Q: The target is the arginine repressor from Nanchangia anserum, with this sequence: MRPEYTERDAVDTPNTKAARQALIVQVISQCKVRSQAHLLELLAEHGISVTQATISRDLYELHATKLRMANGVPYYAFPQMQSTDAQAIKNTAIGALATWSADLLVSSVAKDNFLVLRTPAGGAQLFASTIDNARLDEVLGCVAGDDTILVICASDEAAATLNTSLLRLAMGEIDAID

The starting design is a 70-residue minibinder: SPTPAENSRELARLMRELNYLLVYAPPDERAGRRLLRQYERLLKRVAASERRRVEFGIRMLRKYIRKIQQ

Computed backbone of the complex, before any changes:
């Protein structure tokens, strides 16, 4: 065990379960991880050494699934992060955003580079997940409470545009977001 | 009977499962029906302050299941 961060000098990542699981998500999203042994090797390259039992629990908690390439070789994936056809993934995510906007968007108000969304009680986390999954370039992220979402946009113009687009999408205009 | 705290922890678990199932997972009617039954059982035990959130989950799961059956 090395005494600290010698191998990754510019990284201030704590050695915690949350940080490890975030790295697992990143690695699986960036390459085709064929097995838990393969994942262990990749984590070791990032300075993380854990048992296969730990990785198995992590993958279970993260809801990782196995998919198969055309040649039958398995690989790990998360529904949110897997992509081999960027346009198809974007179309599917926009479709989901349209579906849930119709059910969940109670109101939408833009202020500066923020967008404040209201949902039915208990709906904010679900709707925020659909927004995150849509990977809108002008959205930096969002924070969900119980019935309120704060969306943080890259600019005031992005917030105003998204505000209009979400309202139109909720009303059934499938191509309101491009 | 479960305590209010135990019911609240169960609701948090069900809400995480709902999010996974409706947003990230491939369509799975059996999983949807299983989760719906858990929500329905919890509805009988939750405090008034949590009732709307349980009812929301039930409505979403029923809509989800109907959409799969089409």
């Amino acid at each position: 065990m090395r005494p600290e961060y010698t191998e990754r000098d510019a990284v201030d990542t704590p050695n915690t379960k949350a940080a490890r699981q975030a790295l697992i998500v990143q690695v699986i999203s960036q390459c085709k991880v064929r097995s838990q042994a393969h994942l262990l090797e990749l984590l070791a390259e990032h300075g993380i050494s854990v048992t296969q039992a730990t990785i198995s629990r992590d993958l279970y908690e993260l809801h990782a699934t196995k998919l198969r390439m055309a040649n039958g070789v398995p690989y790990y994936a998360f529904p949110q992060m897997q992509s081999t056809d960027a346009q198809a993934i974007k179309n599917t995510a926009i479709g989901a955003l349209a579906t849930w906007s119709a059910d969940l968007l109670v109101s939408s108000v833009a202020k500066d580079n923020f967008l404040v969304l209201r949902t039915p009680a208990g709906g904010a986390q679900l709707f925020a997940s659909t927004i995150d999954n849509a990977r809108l370039d002008e959205v930096l992220g969002c924070v969900a409470g119980d019935d309120t979402i704060l969306v943080i946009c890259a600019s005031d113009e992005a917030a105003a545009t998204l505000n209009t687009s979400l309202l139109r999408l909720a009303m059934g205009e499938i191509d309101a977001i491009d | 009977s479960p305590t209010p705290a135990e019911n609240s922890r169960e609701l948090a678990r069900l809400m995480r499962e709902l999010n996974y199932l409706l947003v990230y997972a491939p369509p799975d009617e059996r999983a949807g029906r299983r989760l719906l039954r858990q929500y329905e059982r919890l509805l009988k035990r939750v405090a008034a302050s949590e009732r709307r959130r349980v009812e929301f989950g039930i409505r979403m799961l029923r809509k989800y299941i109907r959409k799969i059956q089409q």

A: Every structure and change in binding discussed here comes from computation, not from measurement.

Q: The first variant is L22T, in helix 1 of the binder. What does that do?

A: The starting design has no reliable placement on the target, so L22 has no contacts to go by. With threonine, predicted binding is weaker, and the placement stays uncertain. Threonine is smaller, more polar and less suited to a helix, any of which might matter. The starting sequence remains the working design.

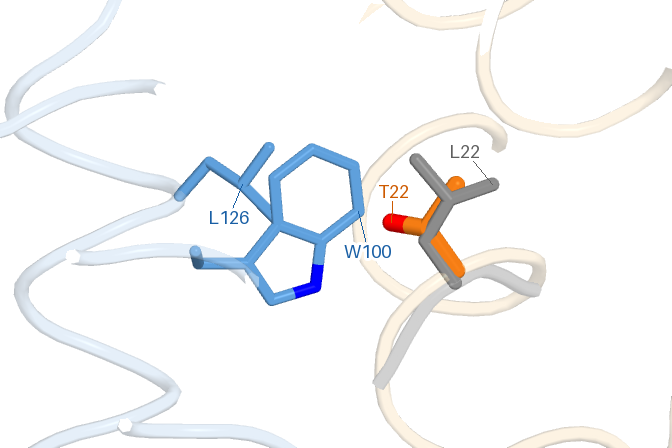
Close-up of L22T near target W100 and L126, with the old side chain in gray, the new one in orange and target residues in blue. These views use one predicted model apiece and draw its polar contacts as dashes; a bond that most other predictions lack is treated as absent in the text.

Q: What about Y24M, in the same helix?

A: Y24 likewise has no contacts that can be trusted. The mutation is predicted to be beneficial and enters the working design. The binder now docks credibly, with a backbone hydrogen bond from M24 to target Q80. That bond does not use the side chain, so flexible methionine may simply allow an approach that the tyrosine ring hinders.

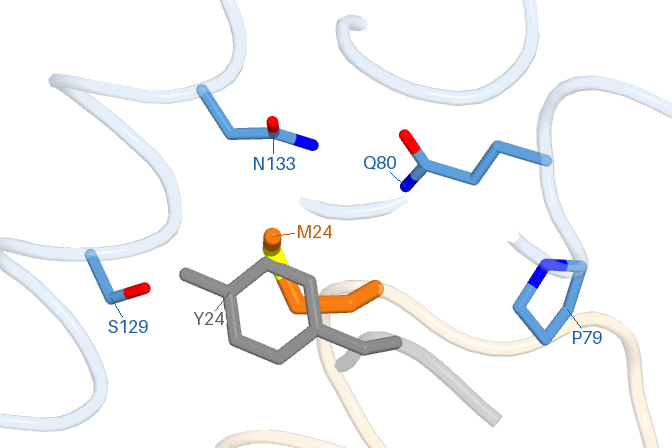
Y24M beside target P79, Q80, S129 and N133.

Q: Binder N19 hydrogen-bonds to target S129. How does N19A fare?

A: It ranks far lower and is dropped. The model can no longer place the binder with confidence. Alanine has no side-chain amide, which suggests that this polar link helps hold helix 1 in position.

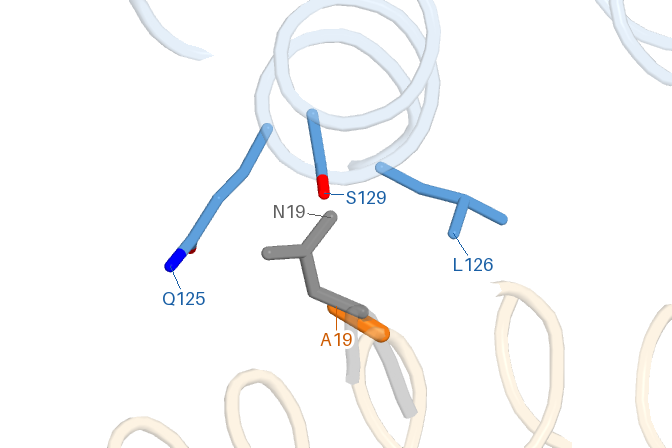
N19A with target Q125, L126 and S129.

Q: Binder L22 now lies against target W100 and L126, with a backbone hydrogen bond to W100. What happens with L22F?

A: Predicted binding is stronger, so F22 joins M24 in the working design. The ring rests on the same residues, though the hydrogen bond is no longer seen and binder K63 stops packing against target D103. A broad aromatic face probably covers this hydrophobic patch better, which also fits the earlier setback with small, polar threonine.

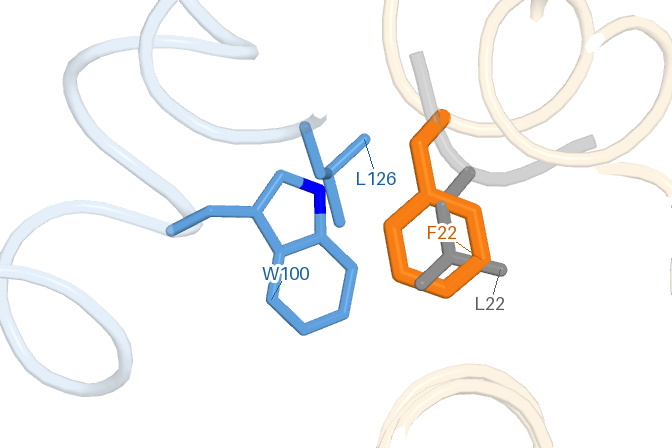
L22F next to target W100 and L126.

Q: In this design, binder M24 only grazes target T92 and N133. What is the effect of M24Q?

A: It is predicted to be deleterious, and methionine stays. Glutamine just brushes target Q80, while binder N19 gains packing against target S129. These contacts do not explain why it does worse.

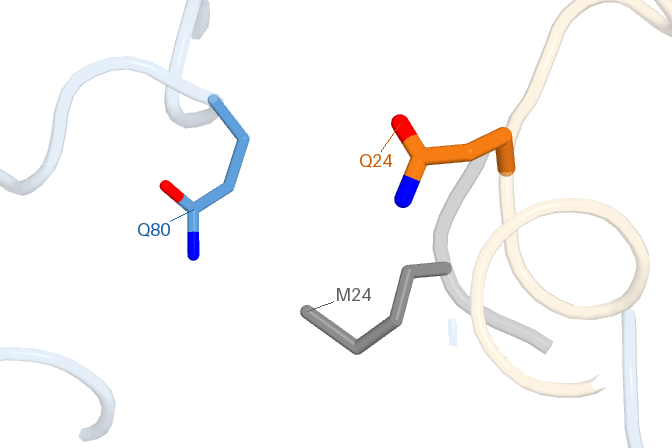
M24Q near target Q80, with the old binder laid onto the new pose.

Q: Binder L21, in helix 1, has no consistent contact with the target. And L21Y?

A: Predicted binding is much weaker, so leucine is retained. The variant has no dependable docking arrangement. With no target contact to lose, one possibility is that leucine supports the binder's own fold and the bulkier tyrosine disturbs it.

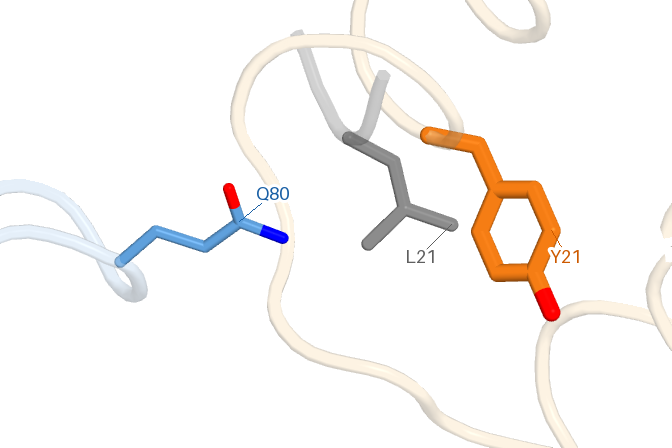
L21Y with target Q80.

Q: Binder V23 sits against T130 and N133 on a target helix. What does V23Y give?

A: This mutation is predicted to be highly damaging and is not kept. The binder's position becomes uncertain. Valine is compact, and a tyrosine ring may be too large to fit where the helices meet.

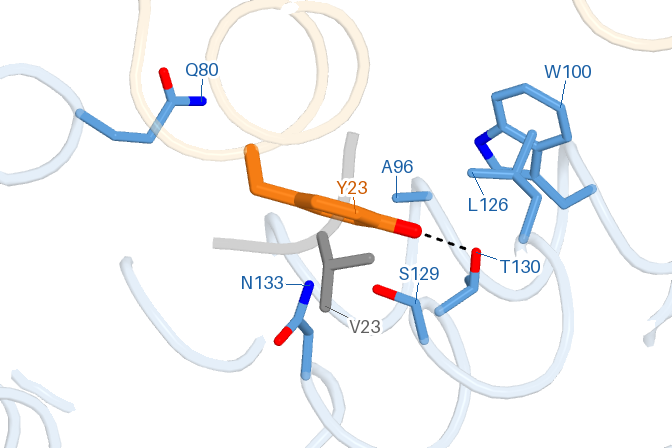
V23Y among target residues including L126, S129, T130 and N133.

Q: In helix 3, binder F56 covers target L104, G122, G123 and L126. How does F56I compare?

A: The variant ranks far below the working design, which keeps F56. No trustworthy complex emerges. Glycines have no side chain, so a flat ring can lie close to their backbone while reaching the leucines. Isoleucine is also hydrophobic, but its shorter, branched shape probably cannot span that surface.

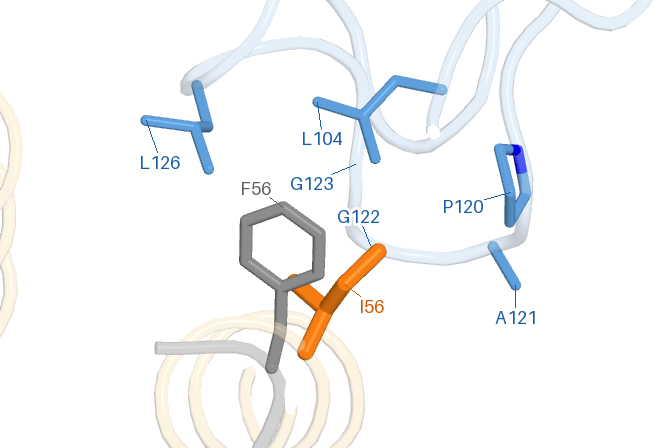
F56I facing target residues including L104, G122, G123 and L126.

Q: Next come V46A and R52Y together. Binder V46 is in a loop, with no lasting target contact, while R52 in helix 3 touches target A121 and forms a salt bridge with D146. What is the result?

A: Predicted binding is much stronger, and both mutations are carried forward. A46 still makes no regular contact. Y52 lies along target A121, G122 and D146, and hydrogen-bonds to D146. A ring that covers these loops while keeping a polar link is a plausible source of the gain, but the credit cannot be divided between mutations made together.

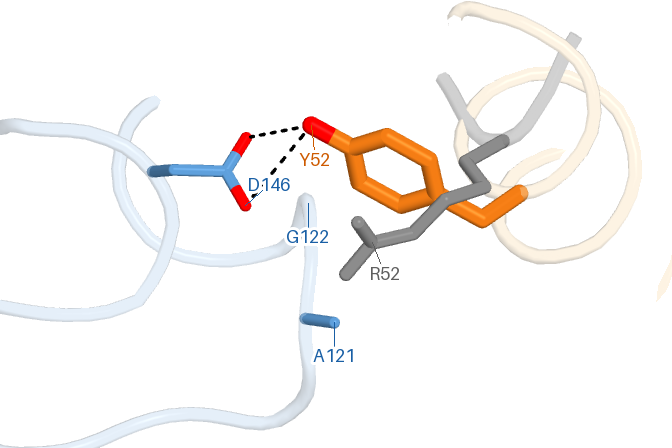
R52Y beside target A121, G122 and D146.

Q: Binder A25, in the loop after helix 1, lightly touches target P79. What about A25P?

A: It ranks lower, so alanine stays. P25 has no stable target contact. Binder N19 gains packing with target L126 and S129, and binder M60 with L126, but Y52 leaves target G122 and K67 loses its salt bridge to target D103. Proline restricts the backbone and may shift how both helices sit.

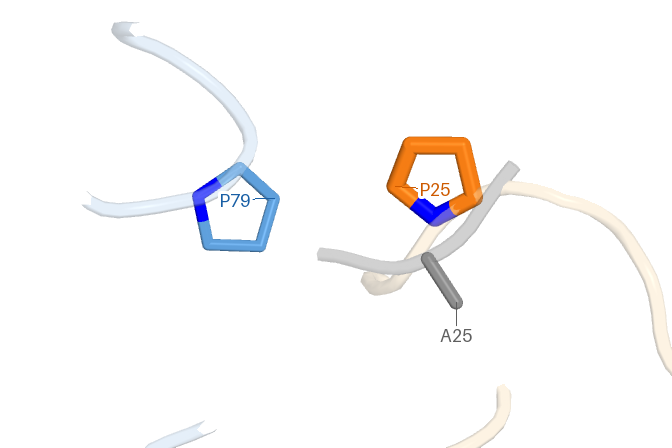
A25P near target P79.

Q: Binder Y52 has its contacts with target A121, G122 and D146, hydrogen bond included. What does Y52L do?

A: It is predicted to be strongly deleterious and is set aside. Leucine reaches only A121, and the binder shifts. Binder L18 loses target L126, V23 loses target S129, and the salt bridge from K67 to target D103 breaks. Hydrophobicity alone seems insufficient here, since leucine offers nothing to the aspartate.

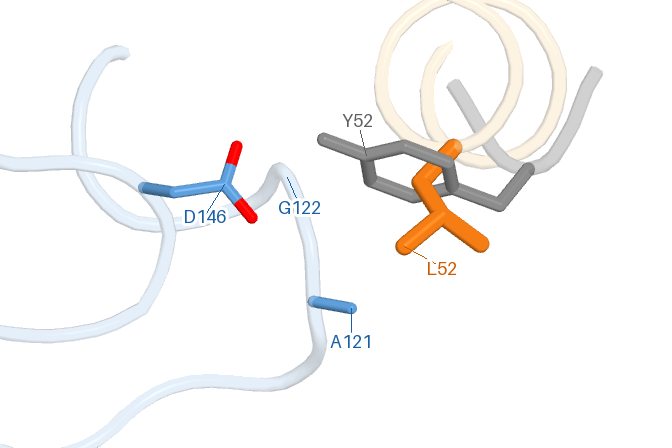
Y52L with target A121, G122 and D146.

Q: And Y52G, starting from that same tyrosine?

A: Predicted binding is far weaker, and Y52 remains. Glycine hardly meets target A121, and binder L18 loses target L126. Of the residues tried here, arginine and tyrosine reach target D146, while leucine and glycine do not, so length and a hydrogen-bond donor appear to matter. Glycine may also loosen the helix.

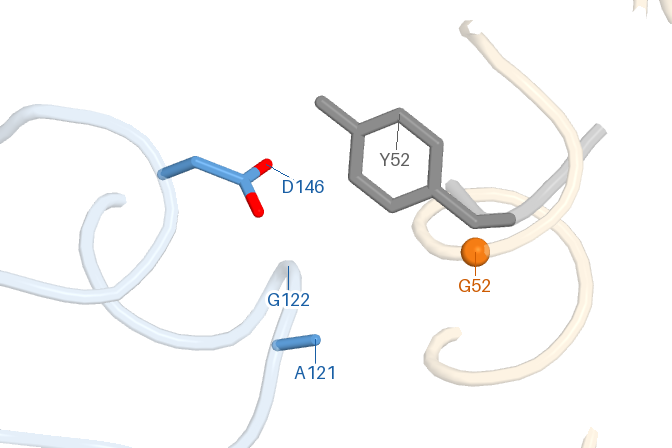
Y52G with target A121, G122 and D146.

Q: Near the end of helix 3, binder K67 leans on target T99 and W100 and forms a salt bridge with D103. How does K67D turn out?

A: It ranks much lower and is discarded. D67 holds no persistent contact, binder M60 loses target L104, and Y64 loses target W100. Binder E17 gains a hydrogen bond to target H63, and M24 gains packing with target Q80, without making up the loss. A short, negative side chain probably both falls short of the surface and repels D103.

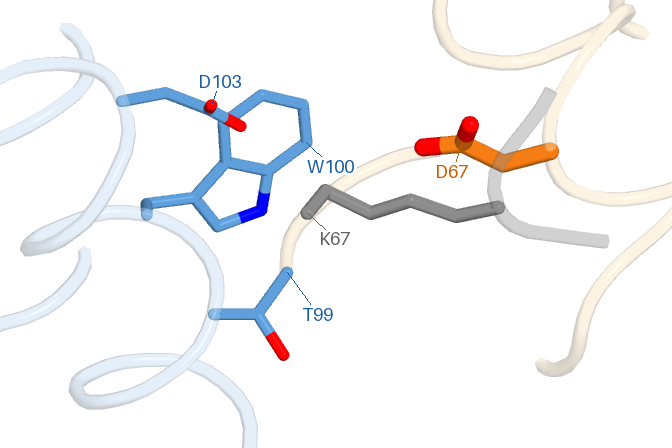
K67D by target T99, W100 and D103.

Q: Also in helix 3, binder K63 forms a salt bridge with target D103, and Y64 rests on target W100. What happens with K63E and Y64V together?

A: The pair is predicted to be very damaging, and neither is adopted. The docking becomes unreliable. Glutamate would put a negative charge beside D103, and valine offers W100 less surface than a ring does. Either mutation, or both, could be responsible.

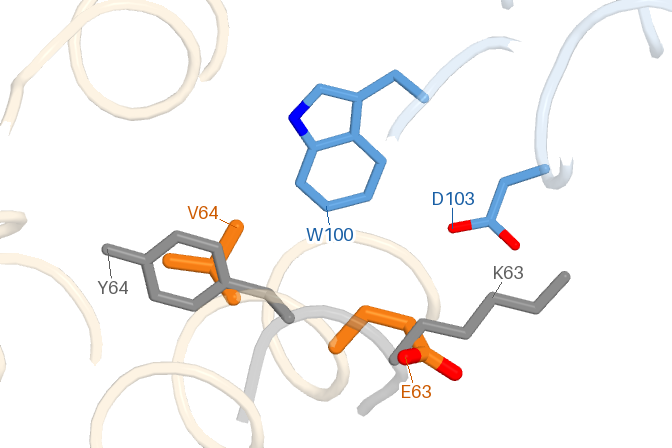
K63E and Y64V with target W100 and D103.

Q: In helix 1, binder Y20 contacts the target's loop residue H63 and also P79. What is the effect of Y20L?

A: Predicted binding is weaker, so tyrosine is kept. L20 makes no sustained contact. Binder N19 trades its hydrogen bond to target S129 for packing against S129 and L126, binder M60 gains L126, and V23 loses S129. Tyrosine's longer, flat side chain likely suits the histidine and proline rings better.

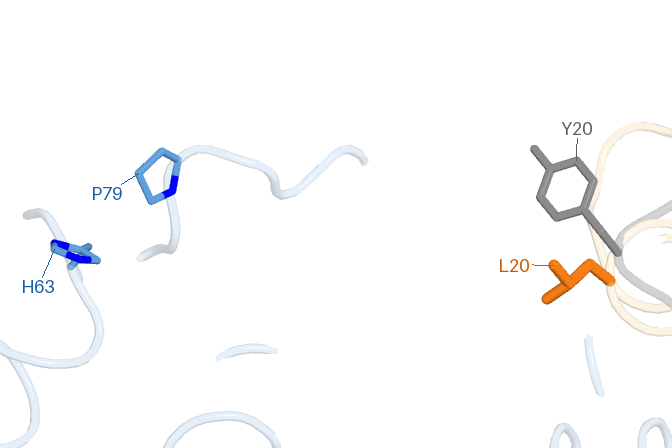
Y20L beside target H63 and P79.

Q: Back at binder K67, with its contacts to target T99, W100 and D103, what about K67H?

A: The variant ranks lower, leaving lysine in place. Histidine touches only T99, and binder L18 loses target L126. Being shorter and mostly uncharged, histidine is unlikely to sustain the salt bridge, but it should not repel D103, which may be why it costs less than aspartate.

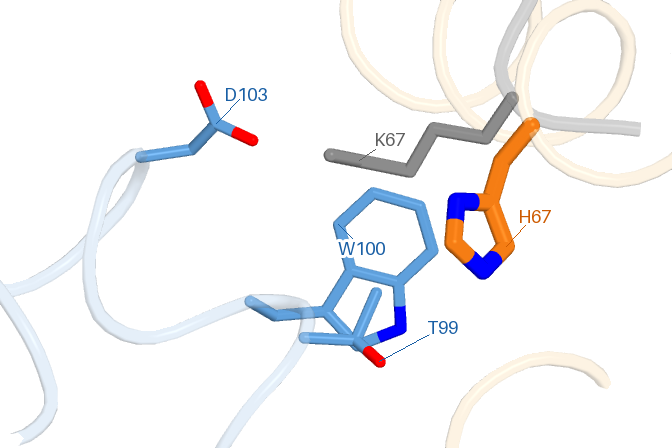
K67H by target T99, W100 and D103.

Q: Binder V23 currently nestles against target S129, T130 and N133. How does V23L fare?

A: It is predicted to be strongly deleterious, so valine stays. Leucine touches L126, S129 and T130 but not N133, and binder N19 loses its hydrogen bond to S129. Together with the tyrosine result, this suggests a tight site where extra bulk displaces helix 1.

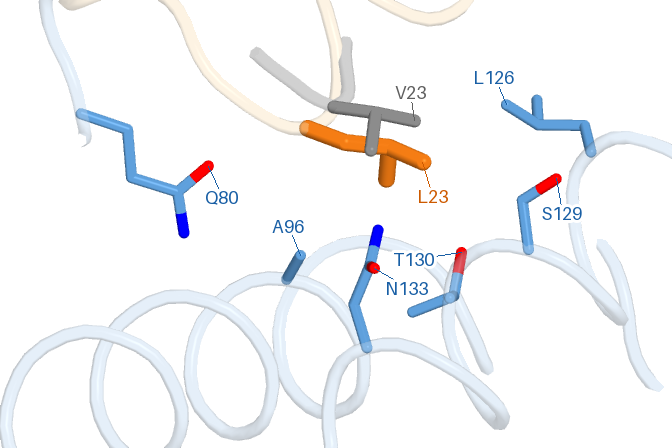
V23L among target residues including L126, S129, T130 and N133.

Q: Binder M60, in helix 3, lies against target W100 and L104. What does M60S do?

A: Predicted binding is much weaker, and methionine is retained. The binder no longer has a well-defined position. Small, polar serine would probably leave a gap over these hydrophobic side chains.

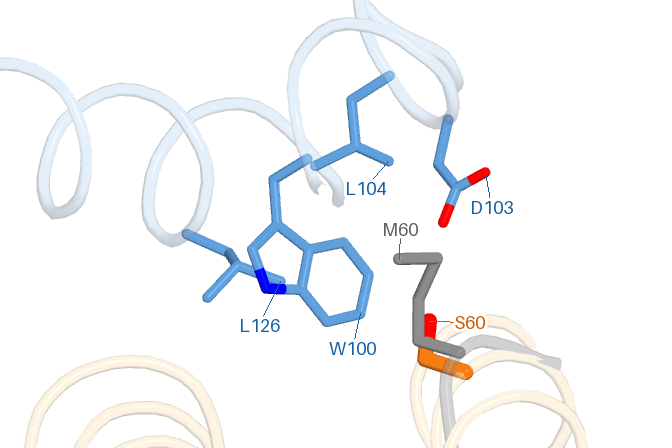
M60S with target W100, D103, L104 and L126.

Q: Which design is best overall?

A: The one carrying L22F, Y24M, V46A and R52Y. It ranks far higher than the start and has a confidently predicted interface. Its sequence is: SPTPAENSRELARLMRELNYLFVMAPPDERAGRRLLRQYERLLKRAAASERYRVEFGIRMLRKYIRKIQQ

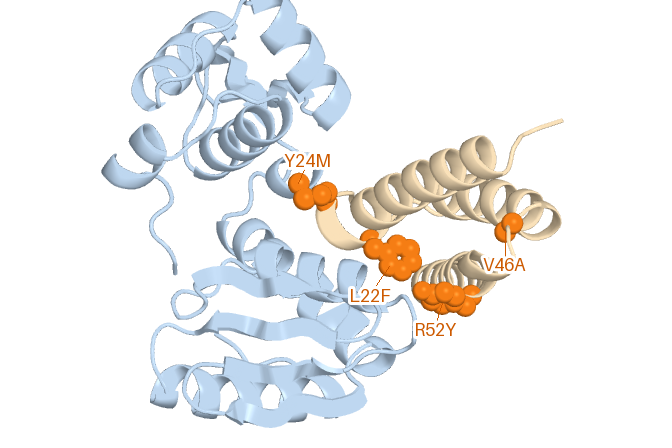
The whole final complex, with the target in pale blue, the binder in pale orange and side chains that differ from the start as orange spheres.

Q: What does this target want from a binder?

A: The predictions favor large hydrophobic side chains from helices 1 and 3 over target W100, L104, G122, G123 and L126. Binder F22, F56 and M60 supply these, joined by L18 and Y64, whose separate contributions are untested.

Around that patch, they favor specific polar partners: binder N19 for target S129, Y52 for target D146, and a long, positive K67 for target D103. Binder R53 and K63 add salt bridges to D146 and D103 respectively, though neither is tested alone. Helix 1 also does best with a compact V23 against the target helix, an aromatic Y20 at target H63 and P79, and methionine at 24, whose backbone bonds to target Q80.

The predictions argue against shrinking the hydrophobic anchors, removing those polar links, placing negative charge near target D103, adding bulk at binder positions 21 or 23, and putting proline at 25.